Substitutions in a minibinder against the bacterial DNA polymerase beta subunit

Target sequence: MGAMAFQDVPMAVEISSTLPDNLALERFCRRHHIVRLSVFGSAAREEIQPQSDVDFLVEYEAGHRHSLVALQQMEDELSELCGGRKVDLVNPRYLNPRLRDRILAEARLQYAEG

Starting binder sequence: SPEERRRELEAELNEIGEFAMQQFGAIRRGEASIPRATARAMIAKLEGIIALSLDEALRQAARRLKRQLEDFLAQ

Backbone model:
């Protein structure tokens, strides 16, 4: 069983992908009151390098207030889900409208509550 | 009372954190900015929280945020 693992792993896919799987991400989003999570930047274009930060667009439940401790914990947890990469969590509410439109146009949805 | 003071420091910390934390990604990309005087005022408030809080988790969170603001001002 162990020796066969090398034959089953496509080289190009391994190099290009560091995003968490859907189930882990869904559990993370539900735990942290996230209603919508997308990637943008190099992750959305599949141009991630081994040390690249991962850019996320995040929208939270309406009226949800954030403690600083909770925000920092969430950032650390998401970083661990992304293989220890540094993550940026950007709330589109804090973007100017032109930038928001450009980022939304390139963003790739990872999670949305149903 | 010590309970009231802790609650007040935590509320102040969370207000600063909510304003600043959700902008750092955009700031690093040059897409947003915090006025430098505002960043310095936030640092001063964080220094006060660090000095006065008896809650180690609050102090650690404040130090981490202070470092991020200081890094912003150094650029």
């Amino acid at each position: 069983m162990g020796a066969m693992a090398f034959q089953d792993v496509p080289m190009a896919v391994e190099i290009s992908s560091t995003l968490p799987d859907n189930l882990a991400l869904e559990r993370f989003c539900r735990r942290h009151h996230i209603v919508r999570l997308s990637v943008f930047g190099s992750a959305a274009r599949e141009e991630i390098q081994p040390q690249s930060d991962v850019d996320f667009l995040v929208e939270y439940e309406a009226g949800h207030r954030h403690s600083l401790v909770a925000l920092q914990q969430m950032e650390d947890e998401l970083s661990e889900l992304c293989g220890g990469r540094k993550v940026d969590l950007v709330n589109p509410r804090y973007l100017n409208p032109r930038l928001r439109d450009r980022i939304l146009a390139e963003a790739r949805l990872q999670y949305a509550e149903g | 009372s010590p309970e009231e003071r802790r609650r007040e420091l935590e509320a102040e910390l969370n207000e600063i954190g909510e304003f600043a934390m959700q902008q750092f990604g955009a700031i690093r990309r040059g897409e947003a900015s915090i006025p430098r005087a505002t960043a310095r005022a936030m640092i001063a408030k964080l220094e006060g929280i660090i000095a006065l809080s008896l809650d180690e988790a609050l102090r650690q969170a404040a130090r981490r945020l202070k470092r991020q603001l200081e890094d912003f001002l150094a650029q």

All structures and outcomes below are computational predictions, and no binding was measured.

Mutant 1. Upon the substitution Q23W in the binder, the complex was predicted to form about as readily as with the parent (the best design so far, here the starting sequence). Q23, in helix 1, had rested against target Y94, whereas the tryptophan found no stable partner. Binder E18 picked up packing and a hydrogen bond with Y94, which may have compensated. The substitution was not kept.

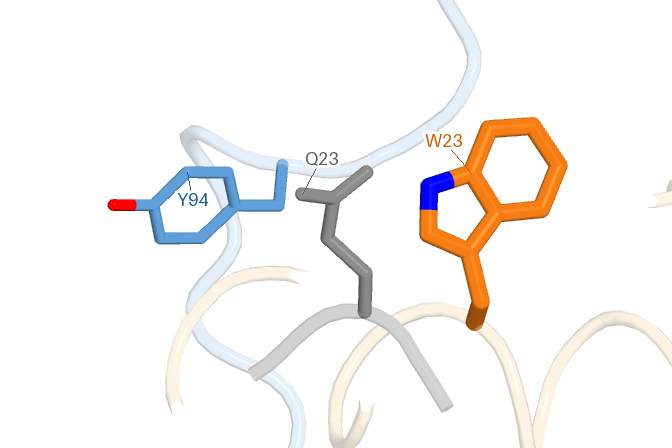
Q23W near target Y94, with the old side chain in gray, the new one in orange and target residues in blue. Throughout, dashed lines are the polar contacts of just the one model drawn; the text follows the consensus of the predictions, so the two can differ.

Mutant 2. Q23L had little effect on predicted binding and was not kept either. Leucine also lost touch with target Y94, and binder E18 again formed a hydrogen bond to that tyrosine. As two quite different side chains could give up the contact at no evident cost, position 23 appeared to contribute little.

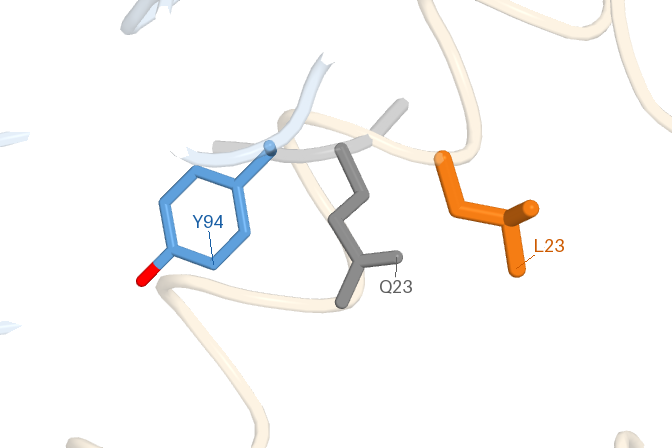
Q23L and target Y94.

Mutant 3. Relative to the parent, R64Q weakened the predicted association and was discarded. From helix 3, R64 had lain against target Q72 and formed salt bridges with target E75 and D76. The shorter, neutral glutamine only grazed Q72 and made neither bridge. This acidic stretch of the target helix probably favors a long, positively charged partner.

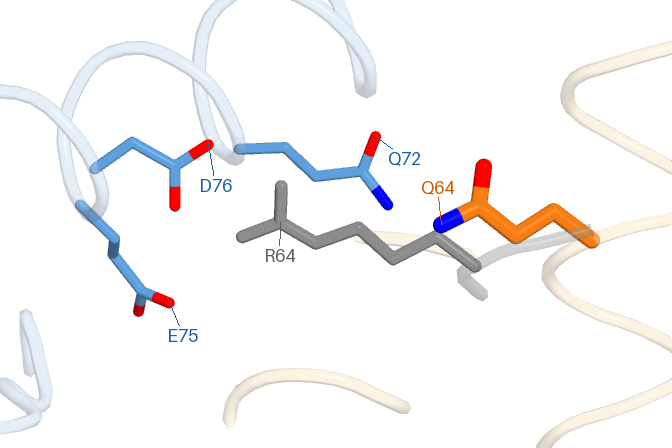
R64Q with target Q72, E75 and D76.

Mutant 4. With L65R, predicted binding deteriorated sharply, and the parent was retained. Binder L65, in helix 3, had made a hydrophobic contact with target L68. The mutant could not be placed on the target reliably, so its contacts were unknown. A plausible cause was the cost of stripping water from a charged side chain to set it against a leucine.

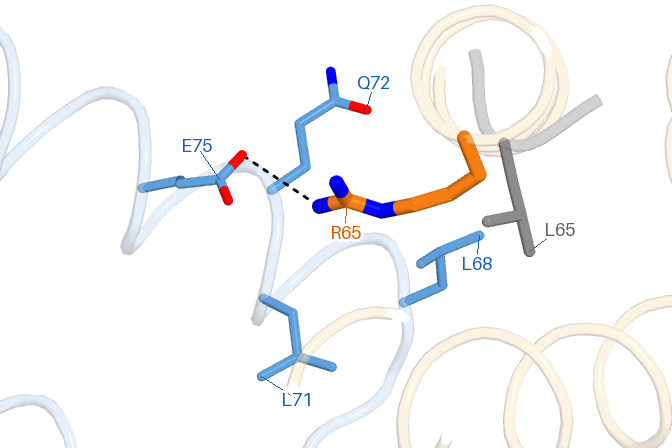
L65R with target L68, L71, Q72 and E75.

Mutant 5. Introducing L13V/E18L/M21E/L58Y greatly lowered the predicted affinity, and the set was dropped. In helix 1 of the parent, L13 had touched target L68, E18 had touched target H66, and M21 had lain across target L68, L71 and Q72. L58, in helix 3, had only brushed target V69. No dependable binding geometry emerged for the mutant. A carboxylate at position 21 would be expected to suit its leucine-rich surroundings poorly, but the four effects could not be separated.

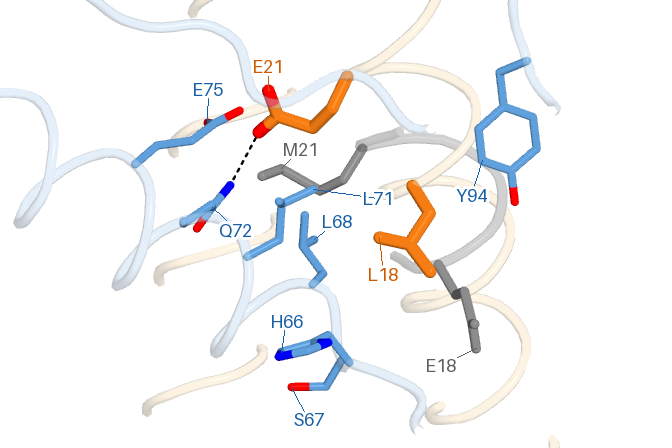
M21E and E18L with target residues including H66, L68, L71, Q72 and Y94.

Mutant 6. The N14R variant was predicted to bind about as well as the parent and was not adopted. N14, in helix 1, had sat against target S67 and hydrogen-bonded to the backbone of target L68. The arginine made neither contact and lay near the like charge of target R65. The binder shifted, with I16 now meeting target L68 and M21 moving to target Y60 and R65. The unchanged outcome thus described a different arrangement and did not show that the asparagine was dispensable in the original one.

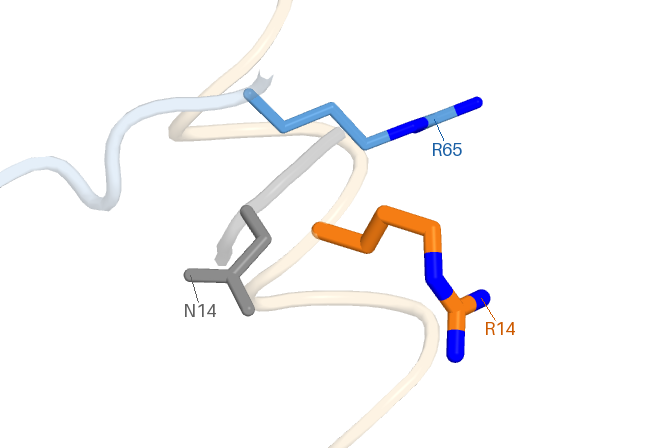
N14R near target R65, with the old binder superimposed on the new pose.

Mutant 7. Upon M21N, the modelled complex formed less readily, so methionine was retained. Its flexible, nonpolar side chain had covered target L68, L71 and Q72, while asparagine held no lasting contact. The replacement was probably too short and too polar for this largely hydrophobic patch.

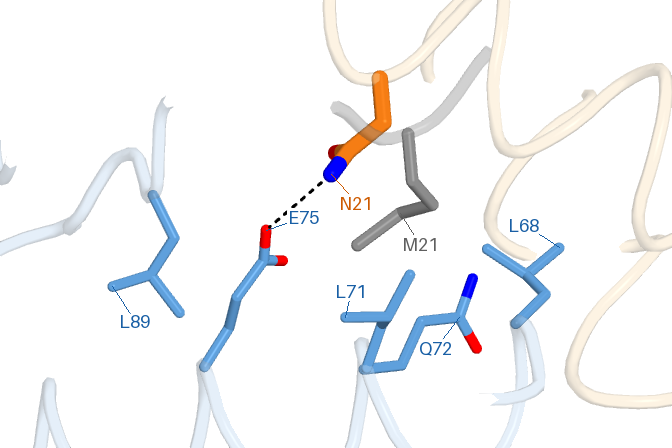
M21N with target L68, L71, Q72, E75 and L89.

Mutant 8. K45I improved predicted binding, and this mutant became the parent. Neither lysine nor isoleucine at this helix 2 position engaged the target consistently. Elsewhere, binder E18 gained packing on target L71 and Y94, and binder Q22 gained a hydrogen bond to the backbone of target L89, while some other contacts lapsed. The same gains had accompanied the unfavorable R64Q, so the contacts did not explain the result. An indirect effect through the binder's own fold was possible.

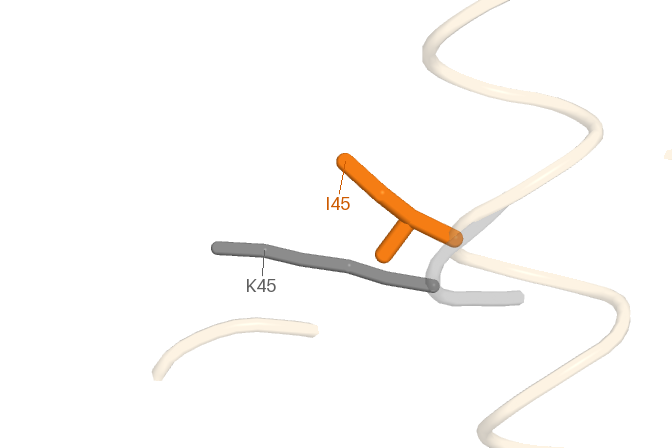
K45I, with no target residue near enough to be drawn.

Mutant 9. Relative to the new parent, Q22T/A61T/A62D/L65R severely weakened the predicted association and was rejected. Q22, in helix 1, had hydrogen-bonded to the backbone of target L89 and N91 and packed against target V90 and Y94. In helix 3, A61 had nestled against target L68 and V69, with a backbone hydrogen bond to target Q72. A62 had skimmed L68, and binder L65 had pressed against it. The mutant had no trustworthy docked structure. L65R alone had been very damaging in mutant 4 and might have sufficed here, leaving the other substitutions unresolved.

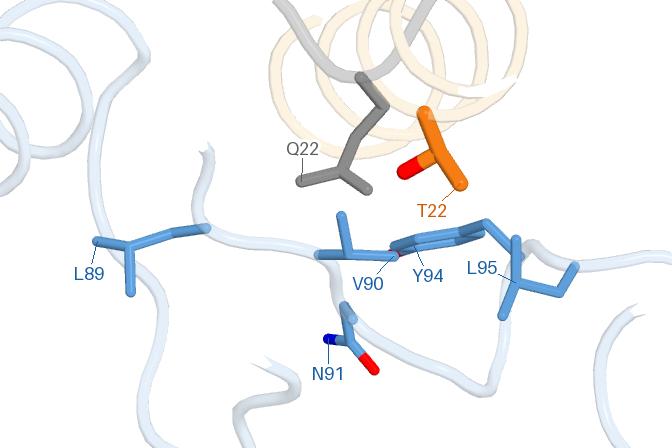
Q22T with target L89, V90, N91, Y94 and L95.

Mutant 10. For A61L, predicted binding fell far below that of the parent, and alanine was kept. Leucine still touched target V69 but lost both the packing on target L68 and the backbone hydrogen bond to target Q72. Binder L13 also lost L68, and binder M21 and R64 came away from Q72. Although leucine matched the hydrophobic surface chemically, its bulk probably prevented helix 3 from approaching closely.

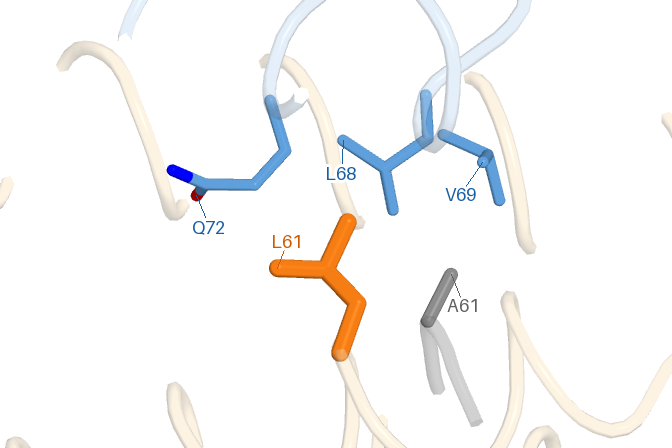
A61L with target L68, V69 and Q72.

Mutant 11. Introducing Q22W lowered the predicted affinity by a wide margin, and it was not carried forward. Tryptophan packed against target Y94 and hydrogen-bonded to its backbone, but gave up the glutamine's contact with target V90 and its bonds to the backbone of target L89 and N91. A slender amide, able to both donate and accept hydrogen bonds, apparently suited this exposed main chain better than a bulky ring.

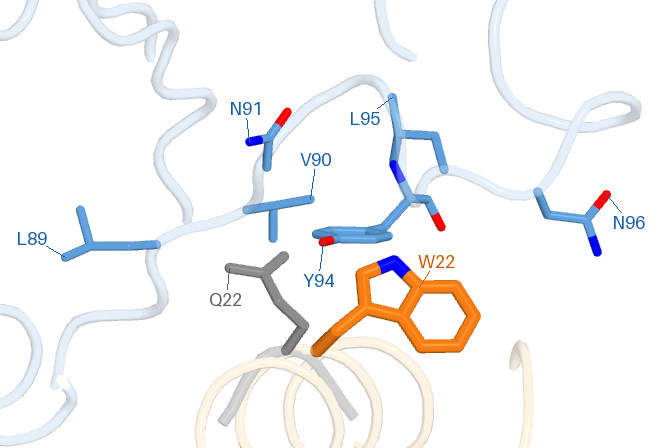
Q22W with target residues including L89, V90, N91 and Y94.

Mutant 12. The M21W variant was predicted to bind better and became the parent. In the preceding parent, methionine had contacted target L71 and Q72. Tryptophan left Q72 but spanned target L68, L71, E75 and L89, and hydrogen-bonded to E75. The indole probably filled the hydrophobic patch more completely while offering its NH to the carboxylate at the edge, consistent with the penalty for the small asparagine. Binder L58 also settled onto target L68, whereas binder L13 lost that contact and Q22 lost its bond to target L89.

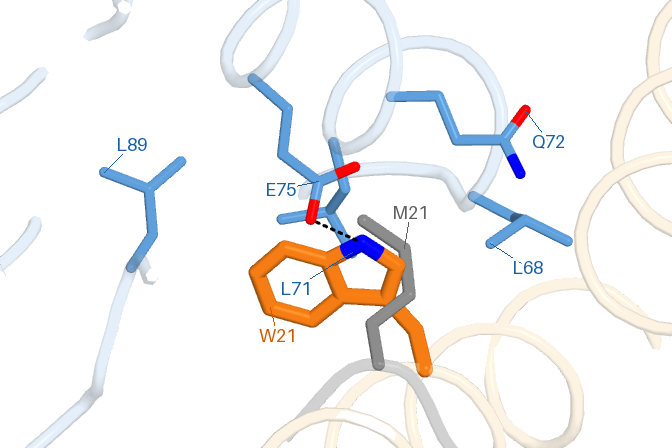
M21W with target L68, L71, Q72, E75 and L89.

Mutant 13. Upon E31D, the complex was predicted to form more readily, and the substitution was carried forward. This loop residue lay against target L99 both before and after losing a methylene group, so its own contact did not account for the gain. Binder E18 and F19 now packed on target Y94, and Q22 recovered its bond to the backbone of target L89, although R29 left target V90. The shorter side chain may have allowed helix 1 to seat slightly differently.

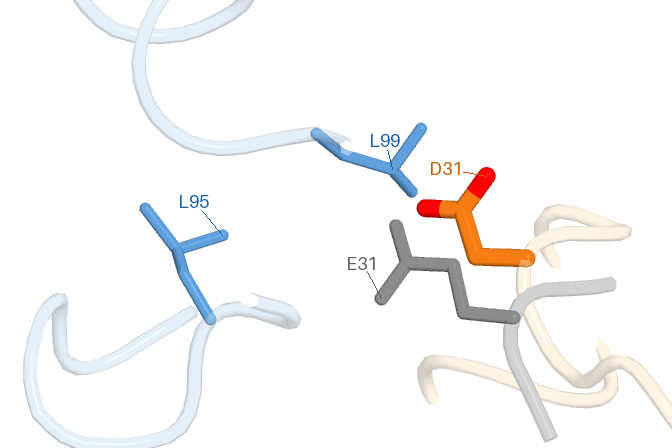
E31D with target L95 and L99.

Mutant 14. S33E left predicted binding essentially unchanged and was not adopted. The loop serine had made no persistent contact, and the longer, acidic glutamate formed a salt bridge with target R98. Ion pairs at the rim of an interface often yield little because water already solvates both charges, which may have been the case here.

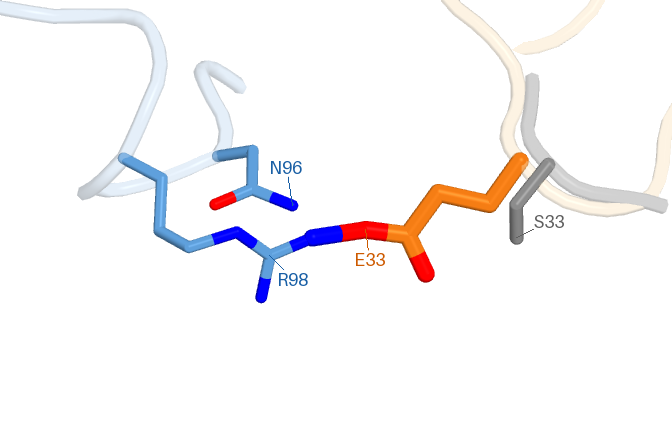
S33E with target N96 and R98.

Mutant 15. Relative to the parent, L58V markedly weakened the predicted association, so leucine was retained. L58 had packed on target L68, whereas valine made only glancing contact with target V69. The hydrogen bond from binder N14 to the L68 backbone was also lost. Valine was probably too short to help enclose L68, and its lower helix propensity may have added to the cost.

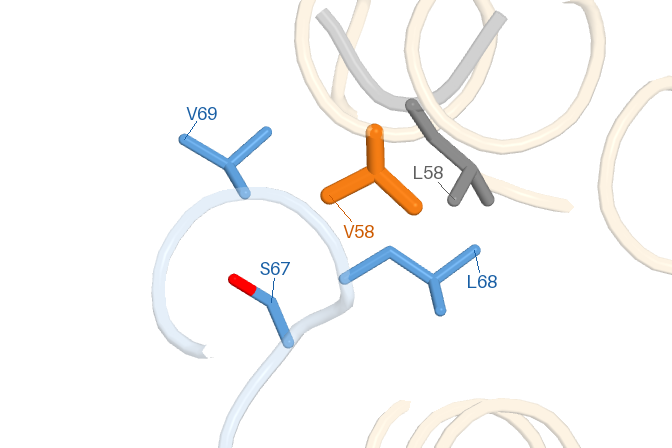
L58V with target S67, L68 and V69.

Mutant 16. With R6A/E12R/S33E/D55S, predicted binding improved, and all four substitutions entered the parent. Binder positions 6 and 12, in helix 1, and 55, in a loop, had no sustained contact with the target before or after. E33 again paired with target R98 and this time also hydrogen-bonded to target N96. Since S33E alone had been neutral, the gain appeared to require at least one of the other changes, perhaps acting through charge distribution or the binder's fold. No single substitution could be credited.

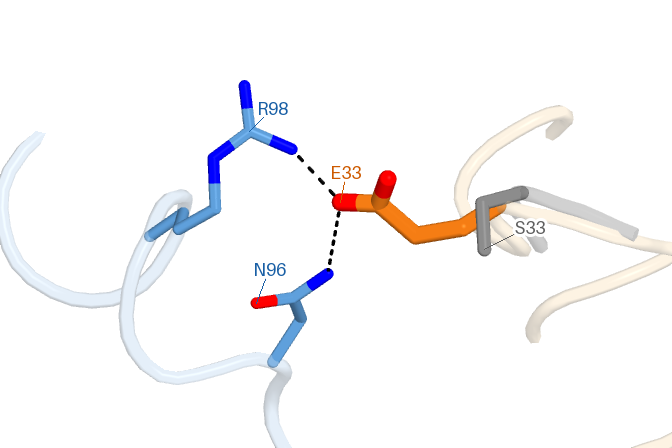
S33E with target N96 and R98.

Mutant 17. Introducing W21Y kept the predicted affinity about level, and tryptophan remained in place. Tyrosine reproduced the packing on target L68, L71, E75 and L89 and the hydrogen bond to E75, and added a bond to the L89 backbone. Elsewhere, binder Q22 and L58 gained packing, while binder N14 and E33 lost their hydrogen bonds to target L68 and N96, respectively. The site appeared to accept either large aromatic side chain bearing a hydrogen-bond donor.

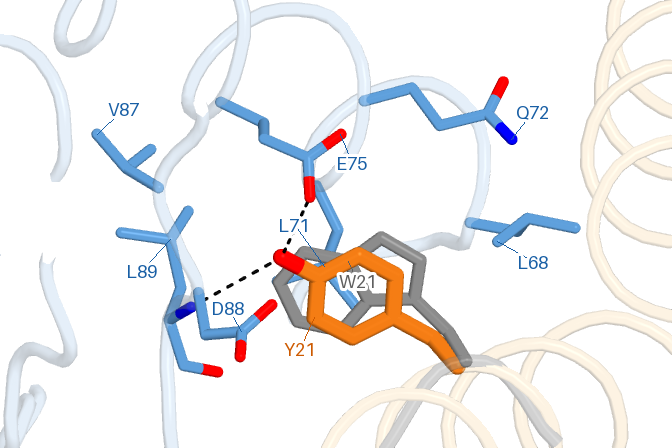
W21Y with target residues including L68, L71, E75 and L89.

Mutant 18. The E15Y/D31S/A57V/R64M variant was predicted to bind far worse and was discarded. In the parent, E15 of helix 1 had formed a salt bridge with target R65, and D31 had rested on target L99. In helix 3, A57 had scarcely reached target V69, while R64 had packed on target Q72 and paired with target D76. The mutant's position on the target was too uncertain to assign contacts. Removing the charges behind both salt bridges was a plausible cause, in line with R64Q, but no substitution was isolated.

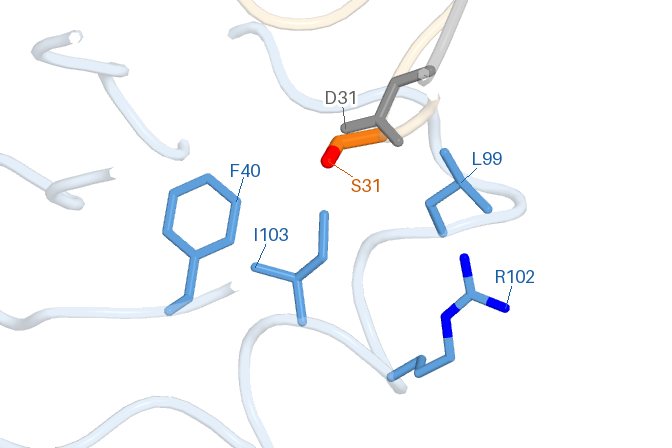
D31S with target F40, L99, R102 and I103.

The best design overall was mutant 16, which carried R6A/E12R/M21W/E31D/S33E/K45I/D55S. It was predicted to bind far better than the starting binder, with a confidently modelled interface.

Final binder sequence: SPEERARELEARLNEIGEFAWQQFGAIRRGDAEIPRATARAMIAILEGIIALSLSEALRQAARRLKRQLEDFLAQ

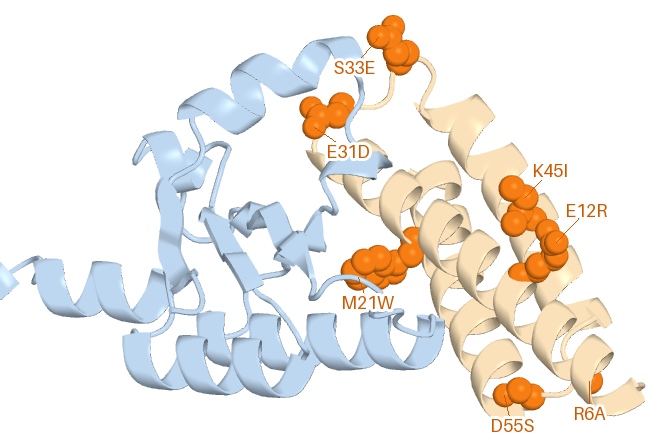
The final complex, with the target in pale blue, the binder in pale orange and the side chains that differ from the start as orange spheres.

Taken together, the predictions favored close hydrophobic packing around target L68, L71 and L89. Binder position 21 was best served by a large aromatic side chain, tryptophan or tyrosine, that could also hydrogen-bond to target E75. In helix 3, the preferred residues were leucine at 58, a small alanine at 61 and leucine rather than arginine at 65.

Around this core, the predictions favored glutamine at binder position 22 for the backbone of target L89 and N91, arginine at 64 for the acidic side of the target helix, and aspartate over glutamate at 31. The final model also placed binder N14 at the target L68 backbone, E15 at target R65, E18 and F19 on target Y94, R29 on target F40, and R28 among the target acids D53, E75 and D88, although their individual importance was not established. Position 23 was tolerant, and a salt bridge from position 33 brought no predicted gain alone. The changes to avoid were a small polar residue at 21, added bulk at 22 or 61, a shorter side chain at 58, loss of the positive charge at 64 and introduction of one at 65.